Q: A tyrosine sits on one of the target's helices, with leucines and isoleucines on one side and two glutamates just beyond it. The target is a helix-turn-helix domain-containing protein from Laceyella, and the binder is a 68-residue minibinder.

Target: MAVFSERLKALRKAKKLTQQQIADRFGITKSAVSRWESGVIQPDIDKIKEIADFFDVTIDFLLGNDANQENKDKKNADLVDLLEEIKKRPYVIDPKTGEAKYIPKERLKIINDLIEGYLREEGILPDDNGNGEDCAGSL

Starting binder: PNPYYVDVNDEAQVYRKGRLLVREIRRVGKERGVSPRETIYYIEAAVAAMLDGENPEEYIEYMKRKYQ

Here is the predicted structure of the unmutated complex.
């Protein structure tokens, strides 16, 4: 419940949309959107599907069924999980302000490629061709 | 002046400048003891700013101030 309300609000702000614009998009009142974002009411499953499709996220993301939170804080597994989350979400979180910013899919690819490069330099991701064949010097 | 300015239609320039930006953020992060997890958030935000035509050096300077 609280997860849906907060994720809806974050997604809306990431696209720089007002509550009225969301209301117009889904054919509902601004008051209904406000109640969704405050947790007073929850939309039905059909509406949740429409919301997920509009924001290009999964229903599981909206409802908080991504239950691997403890992996985000600990080790190399946390970093691989973080990369997989970044690949799936349509926004970044600004570390200066904590605000979400929508990212078009084309730019997400560039960001993800650069993060993979960083993780390979850190030794967290293996190179796809991680052979050291030039080290074989003997004959 | 923005040393990370890119023409977003020039994909080779975007990746070249992006790699330089990531290298600098990685270097500052190691200097200041920033975890790789936090460093990824700075990389993500800084690259997004670069692609929007904004100056991503704001994130590098913020890291230097926050992690003195």
């Amino acid at each position: 419940m609280a997860v849906f309300s907060e994720r809806l609000k974050a997604l809306r702000k990431a696209k720089k949309l007002t509550q009225q614009q969301i209301a117009d998009r889904f054919g509902i009142t601004k008051s209904a959107v406000s109640r969704w974002e405050s947790g007073v009411i929850q939309p039905d499953i059909d509406k949740i599907k429409e919301i997920a499709d509009f924001f290009d996220v999964t229903i599981d993301f909206l409802l908080g069924n991504d239950a691997n939170q403890e992996n985000k804080d600990k080790k190399n597994a946390d970093l691989v999980d973080l990369l997989e989350e970044i690949k799936k979400r349509p926004y970044v979180i600004d570390p200066k302000t904590g605000e979400a910013k929508y990212i078009p899919k084309e730019r997400l690819k560039i960001i993800n490629d650069l993060i993979e490069g960083y993780l390979r330099e850190e030794g967290i991701l293996p190179d796809d061709n991680g052979n050291g064949e030039d080290c074989a010097g003997s004959l | 002046p923005n040393p990370y300015y890119v023409d977003v239609n020039d994909e080779a320039q975007v990746y070249r400048k992006g790699r330089l930006l990531v290298r600098e953020i990685r270097r500052v992060g190691k200097e200041r003891g920033v975890s790789p997890r936090e460093t990824i958030y700075y990389i993500e935000a800084a690259v997004a700013a670069m692609l929007d035509g904004e100056n991503p050096e704001e994130y590098i300077e913020y890291m230097k101030r926050k992690y003195q």

How do the two meet?

A: Every structure and every effect of a mutation here is computed rather than measured. That tyrosine, Tyr118, lies against the binder's first two helices. The second helix also covers the target's hydrophobic Leu82, Ile86, Val92, Ile111 and Ile115, while the third meets target Asp94, Pro95 and Lys96. Each design is compared with the incumbent, the best so far.

Q: Is this binder improved by Y42F?

A: It appears not; predicted binding hardly changes. Either ring at this second-helix position rests on target Pro95, so the hydroxyl seems dispensable. The starting design remains the incumbent.

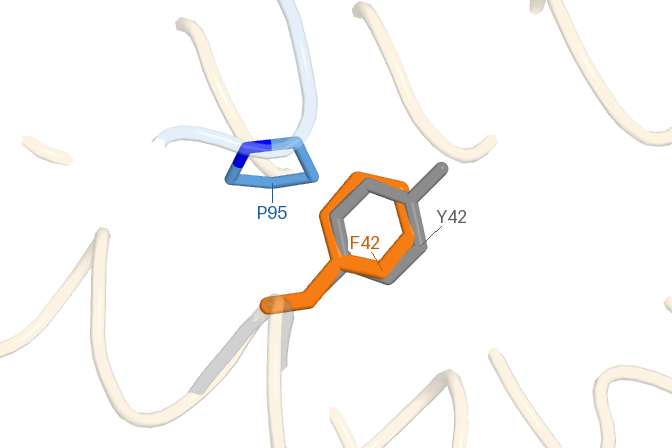
Y42F beside target Pro95, with the old side chain in gray, the new one in orange and target residues in blue. Throughout, dashed lines are the polar contacts of just the one model drawn; the text counts only contacts that most of the models share.

Q: How's binding affected by I43Y/Y62R?

A: Very negatively, in the prediction. Binder Ile43 in the second helix touches target Tyr118, and Tyr62 in the third touches target Lys96. Neither replacement finds a steady partner, and the binder sits differently on the target. The blame cannot be divided, and neither mutation is kept.

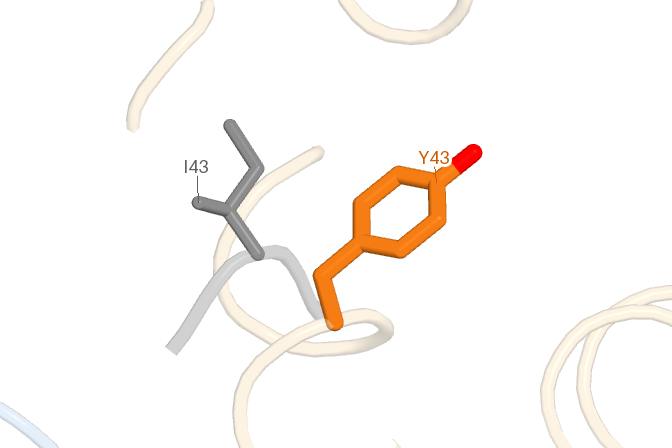
I43Y, with the old binder superimposed on the new pose.

Q: What is the impact of E44K on binding strength?

A: Predicted strength increases, making this the incumbent. Glu44, in the binder's second helix, forms a salt bridge with target Arg89 amid hydrophobic neighbours. Lysine instead hydrogen-bonds to the target backbone at Ile86, Arg89 and Tyr91, and lies against Val92, Ile103, Ile111 and Ile115. Its hydrocarbon stem probably suits those side chains, while its amino group donates to backbone carbonyls, which a charged glutamate cannot do.

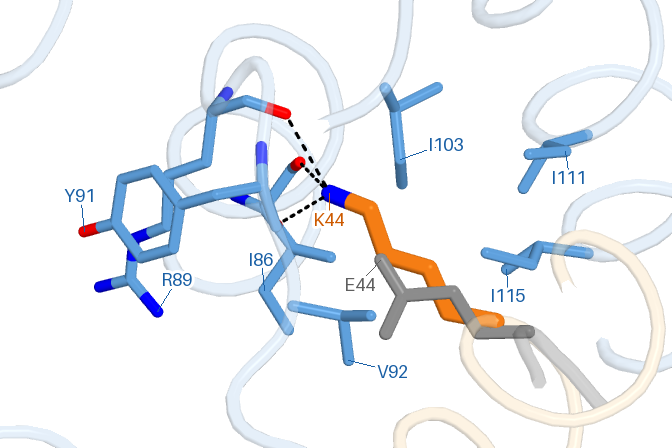
E44K among target Ile86, Arg89, Tyr91, Val92, Ile103, Ile111 and Ile115.

Q: I only have budget for variants that improve binding. Does P36K qualify?

A: It qualifies; predicted binding goes up, and P36K joins E44K in the incumbent. Near the start of the second helix, proline touches target Tyr118 and Ile124. Lysine leaves Tyr118, keeps Ile124, reaches Leu79 and forms a salt bridge with target Glu122. That added charge pairing is a plausible source of the gain.

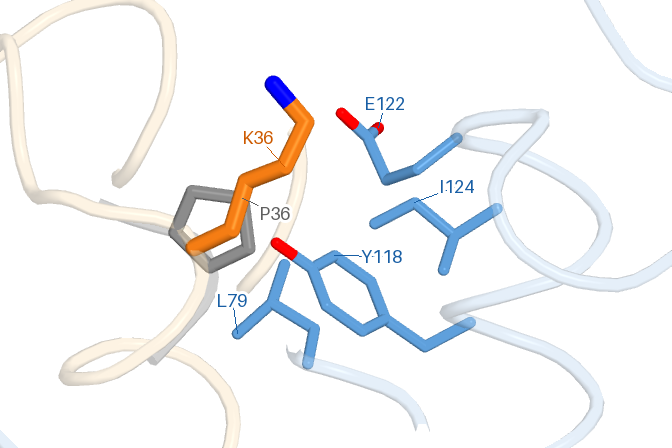
P36K with target Leu79, Tyr118, Glu122 and Ile124.

Q: Is binding to the target enhanced by R26Q?

A: No, it is predicted to be essentially unaltered. Arg26, on the binder's first helix, forms salt bridges with target Glu121 and Glu122. Glutamine gives those up but hydrogen-bonds to Glu122 and stays against Tyr118. With binder lysines also serving this acidic patch, the charge may be redundant. The incumbent keeps arginine.

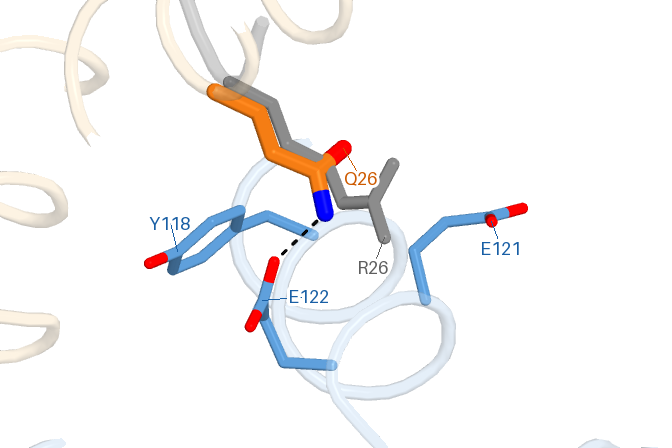
R26Q with target Tyr118, Glu121 and Glu122.

Q: Is the binder improved by L51A?

A: It appears not; modelled binding is about the same, so leucine stays. Alanine, late in the second helix, loses touch with target Ile111 but still meets Arg107. The hydrogen bond to that arginine comes from the binder's backbone, which may explain why a shorter side chain is tolerated.

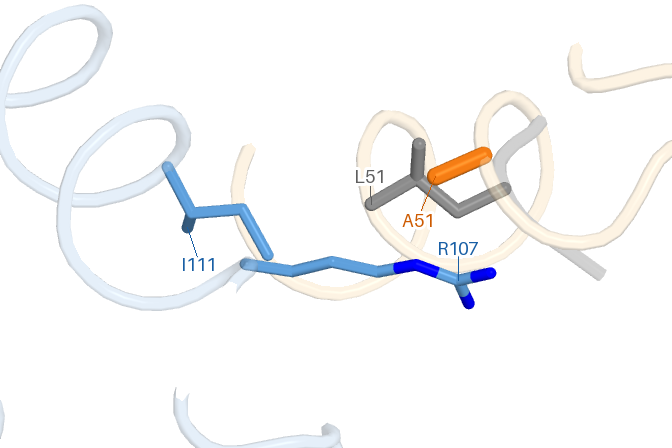
L51A beside target Arg107 and Ile111.

Q: How's binding affected by I40G/K44R?

A: Negatively, with a large predicted loss, so the incumbent stands. Binder Ile40 nestles against target Ile115 and Tyr118, which glycine only grazes. Arginine at 44 keeps the backbone hydrogen bond to target Tyr91, loses those to Ile86 and Arg89, and brings its charge near that of Arg89. Lost packing, a glycine-weakened helix and repulsion could all contribute.

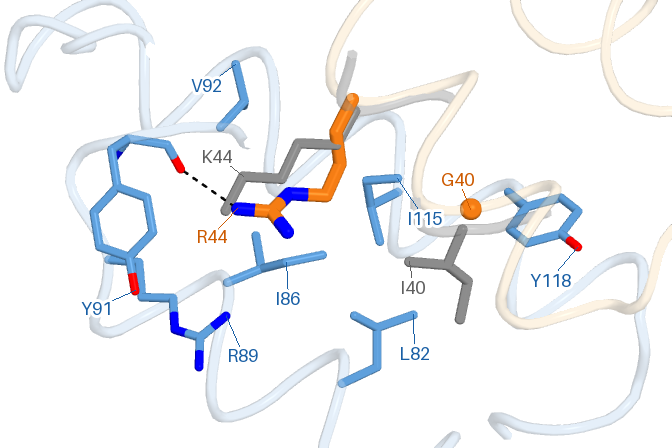
I40G/K44R with target Leu82, Ile86, Arg89, Tyr91, Val92, Ile115 and Tyr118.

Q: What does V14L do to binding strength?

A: Computed strength is essentially unaffected. Both side chains reach target Ile110 from the first helix. Binder Arg19 picks up a contact with target Leu114, to no evident benefit, and valine is retained.

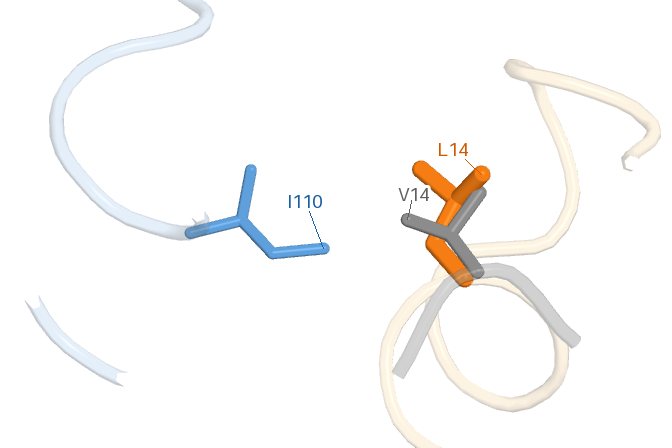
V14L beside target Ile110.

Q: Does Y62Q earn a place in my budget?

A: It doesn't; predicted binding goes down, and the incumbent keeps tyrosine. Glutamine still touches target Lys96, and binder Tyr59 even gains target Pro95, so the contacts don't explain the loss. Perhaps a broad ring supports the lysine's stem better than a flexible amide side chain does.

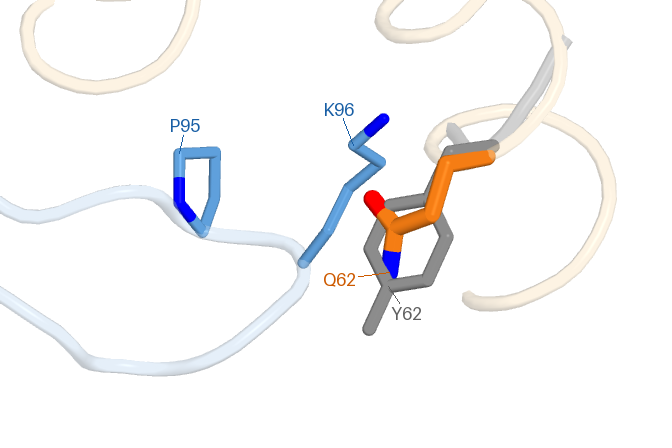
Y62Q near target Pro95 and Lys96, with the old binder superimposed on the new pose.

Q: Is binding enhanced by the G18V/L51W design?

A: No, it is greatly diminished in the prediction, and both are dropped. Valine on the first helix presses on target Leu114, which glycine only brushes, and tryptophan adds target Ile110 to leucine's Arg107 and Ile111. Meanwhile, binder Val14 loses Ile110 and binder Tyr15 loses target Asp113. Bulk from either mutation, or both, may push the first helix away.

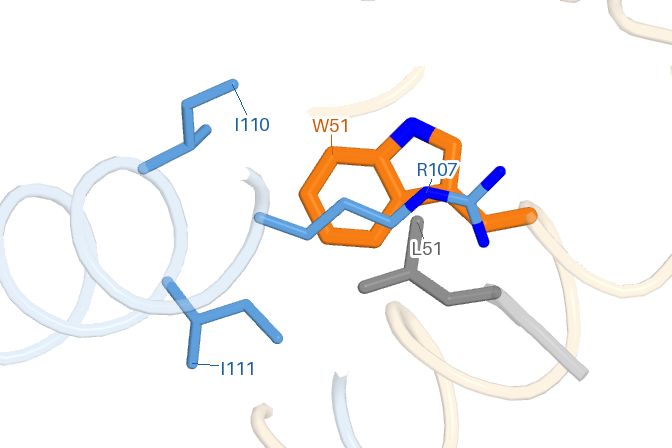
L51W with target Arg107, Ile110 and Ile111.

Q: Is the binder improved by P1Q/Y15R?

A: It appears so; predicted binding improves, and both enter the incumbent alongside P36K/E44K. Position 1, in a loop, has no lasting target contact either way. At 15, in the first helix, tyrosine's hydrogen bond to target Asp113 becomes a salt bridge and the Ile110 contact survives, although target Lys109 puts a like charge nearby. The salt bridge is a plausible cause, but neither mutation is assessed alone.

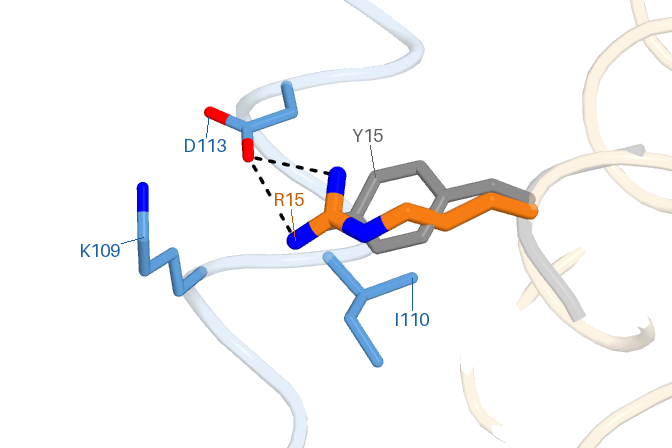
Y15R with target Lys109, Ile110 and Asp113.

Q: How's binding affected by E58Y/Y59F?

A: Negatively, according to the prediction. On the third helix, Tyr58 still touches target Lys96 but lacks glutamate's salt bridge, and Phe59 has no hydroxyl for the hydrogen bond to target Asp94. A salt bridge gained between binder Asp52 and target Lys101 apparently doesn't compensate. Either polar loss could matter, and the incumbent is unchanged.

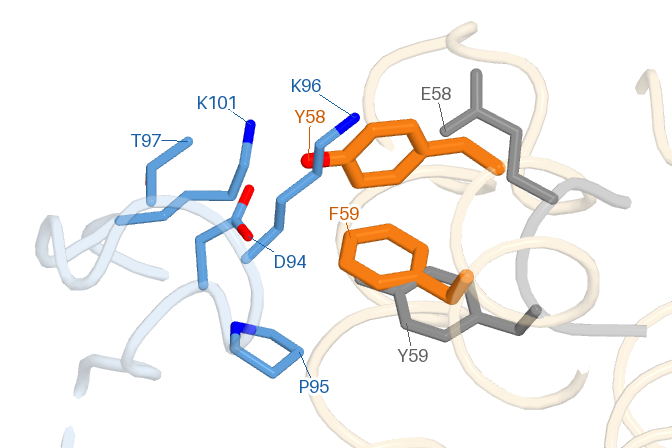
E58Y/Y59F with target Asp94, Pro95, Lys96, Thr97 and Lys101.

Q: What is the impact of V47E on binding strength?

A: Predicted strength is about the same, so valine stays. Glutamate meets the same target residues from the second helix, Ile111 and Leu114. A charge beside hydrophobic groups is often costly, but its methylenes may supply the contact while the carboxylate points toward water.

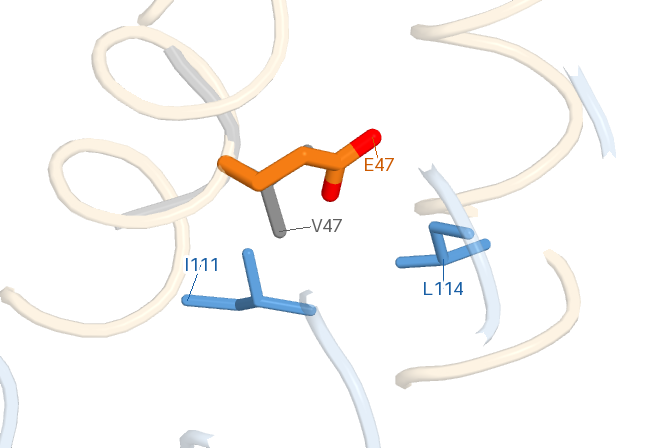
V47E beside target Ile111 and Leu114.

Q: Does K44M qualify for the budget?

A: It doesn't; computed binding goes down, and lysine is kept. Methionine preserves contact with target Ile86, Val92, Ile111 and Ile115, but loses Ile103 and all of lysine's hydrogen bonds to the target backbone. This suggests that a long hydrophobic chain does only part of the job, and that the amino tip matters.

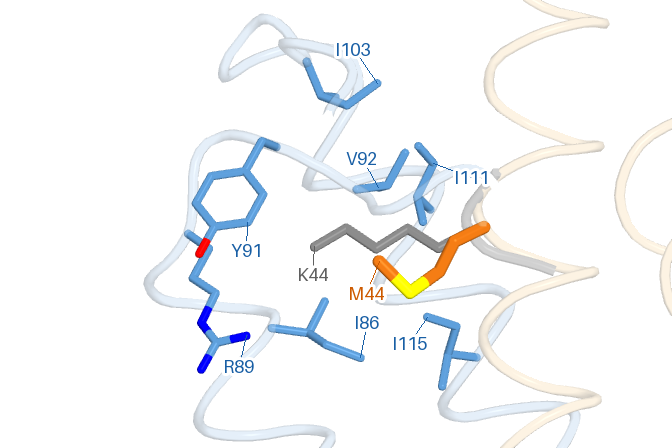
K44M among target Ile86, Arg89, Tyr91, Val92, Ile103, Ile111 and Ile115.

Q: Is binding enhanced by K36P?

A: No, it is predicted to be diminished. Restoring proline recovers its contact with target Tyr118 but gives up Leu79 and the salt bridge to Glu122. This agrees with the earlier move in the opposite direction, and Lys36 remains in the incumbent.

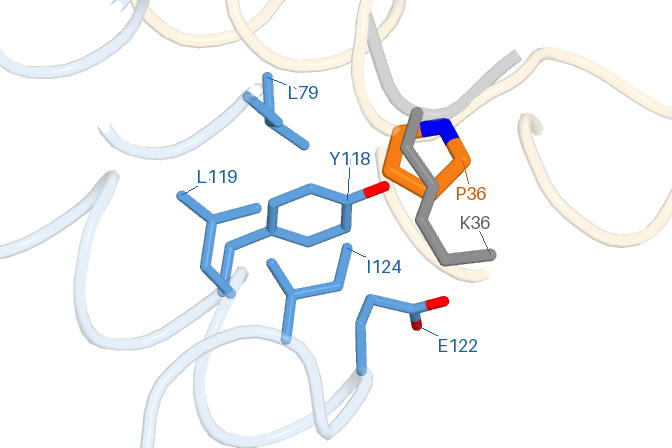
K36P with target Leu79, Tyr118, Leu119, Glu122 and Ile124.

Q: Is the binder improved by R37E/A45E?

A: It appears not; modelled binding worsens sharply, and neither second-helix mutation is kept. Binder Arg37 hydrogen-bonds to the target backbone at Asp73 and Asn76 and lies along Lys74, Leu79 and Leu82, whereas glutamate retains only Leu82. Glu45 keeps alanine's contacts with target Val92 and Pro95 but puts a charge on a nonpolar surface. Either change could be responsible.

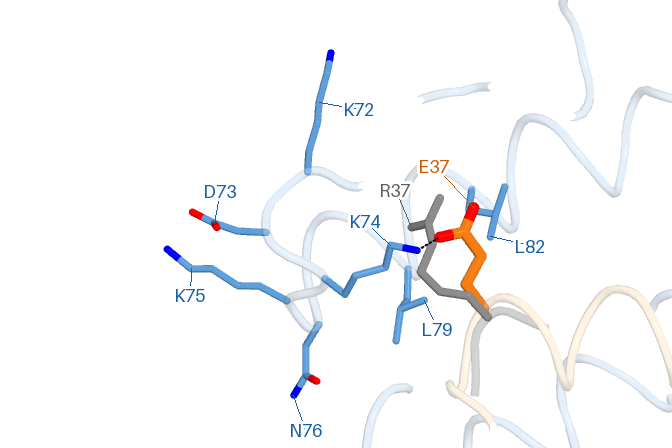
R37E with target Lys72, Asp73, Lys74, Lys75, Asn76, Leu79 and Leu82.

Q: How's binding affected by E54S?

A: It isn't, really, in the prediction. Glu54, in a binder loop, forms a salt bridge with target Lys101, while serine has no consistent partner. That pairing may be worth little because water competes for both charges. The incumbent stands.

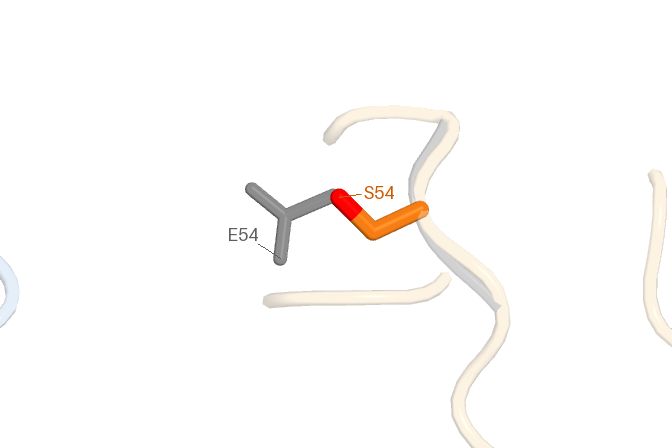
E54S, with the old binder superimposed on the new pose.

Q: Which design is best overall?

A: The one carrying P1Q/Y15R/P36K/E44K. It is predicted to bind far better than the start, and its interface is modelled with confidence.

Final binder: QNPYYVDVNDEAQVRRKGRLLVREIRRVGKERGVSKRETIYYIKAAVAAMLDGENPEEYIEYMKRKYQ

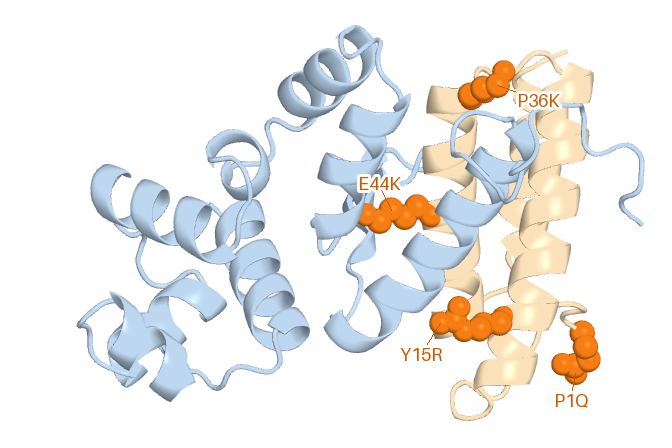
The whole final complex, with the target in pale blue, the binder in pale orange and side chains that differ from the start as orange spheres.

Q: What does this target want from a binder?

A: The predictions favor a second helix that combines hydrophobic packing with long, positively charged side chains. The clearest cases are binder Lys44, which reaches past hydrophobic residues to the target backbone and outperforms glutamate and methionine, and Lys36, which pairs with target Glu122. On the third helix, they prefer tyrosine to glutamine at 62, against target Lys96.

Paired mutations give less certain support to binder Arg15 by target Asp113, Arg37 along the target backbone, Ile40 and Ile43 around target Tyr118, and Glu58 and Tyr59 as partners for target Lys96 and Asp94. Binder positions 14, 26, 42, 47, 51 and 54 each tolerate a substitution with no clear predicted gain, so not every contact or salt bridge is essential.

The predictions most strongly disfavor the combinations that add bulk at 18 and 51, put acids at 37 and 45, pair glycine at 40 with arginine at 44, or pair tyrosine at 43 with arginine at 62. Positive charge seems to help only where the side chain's length and shape bring it to a suitable partner.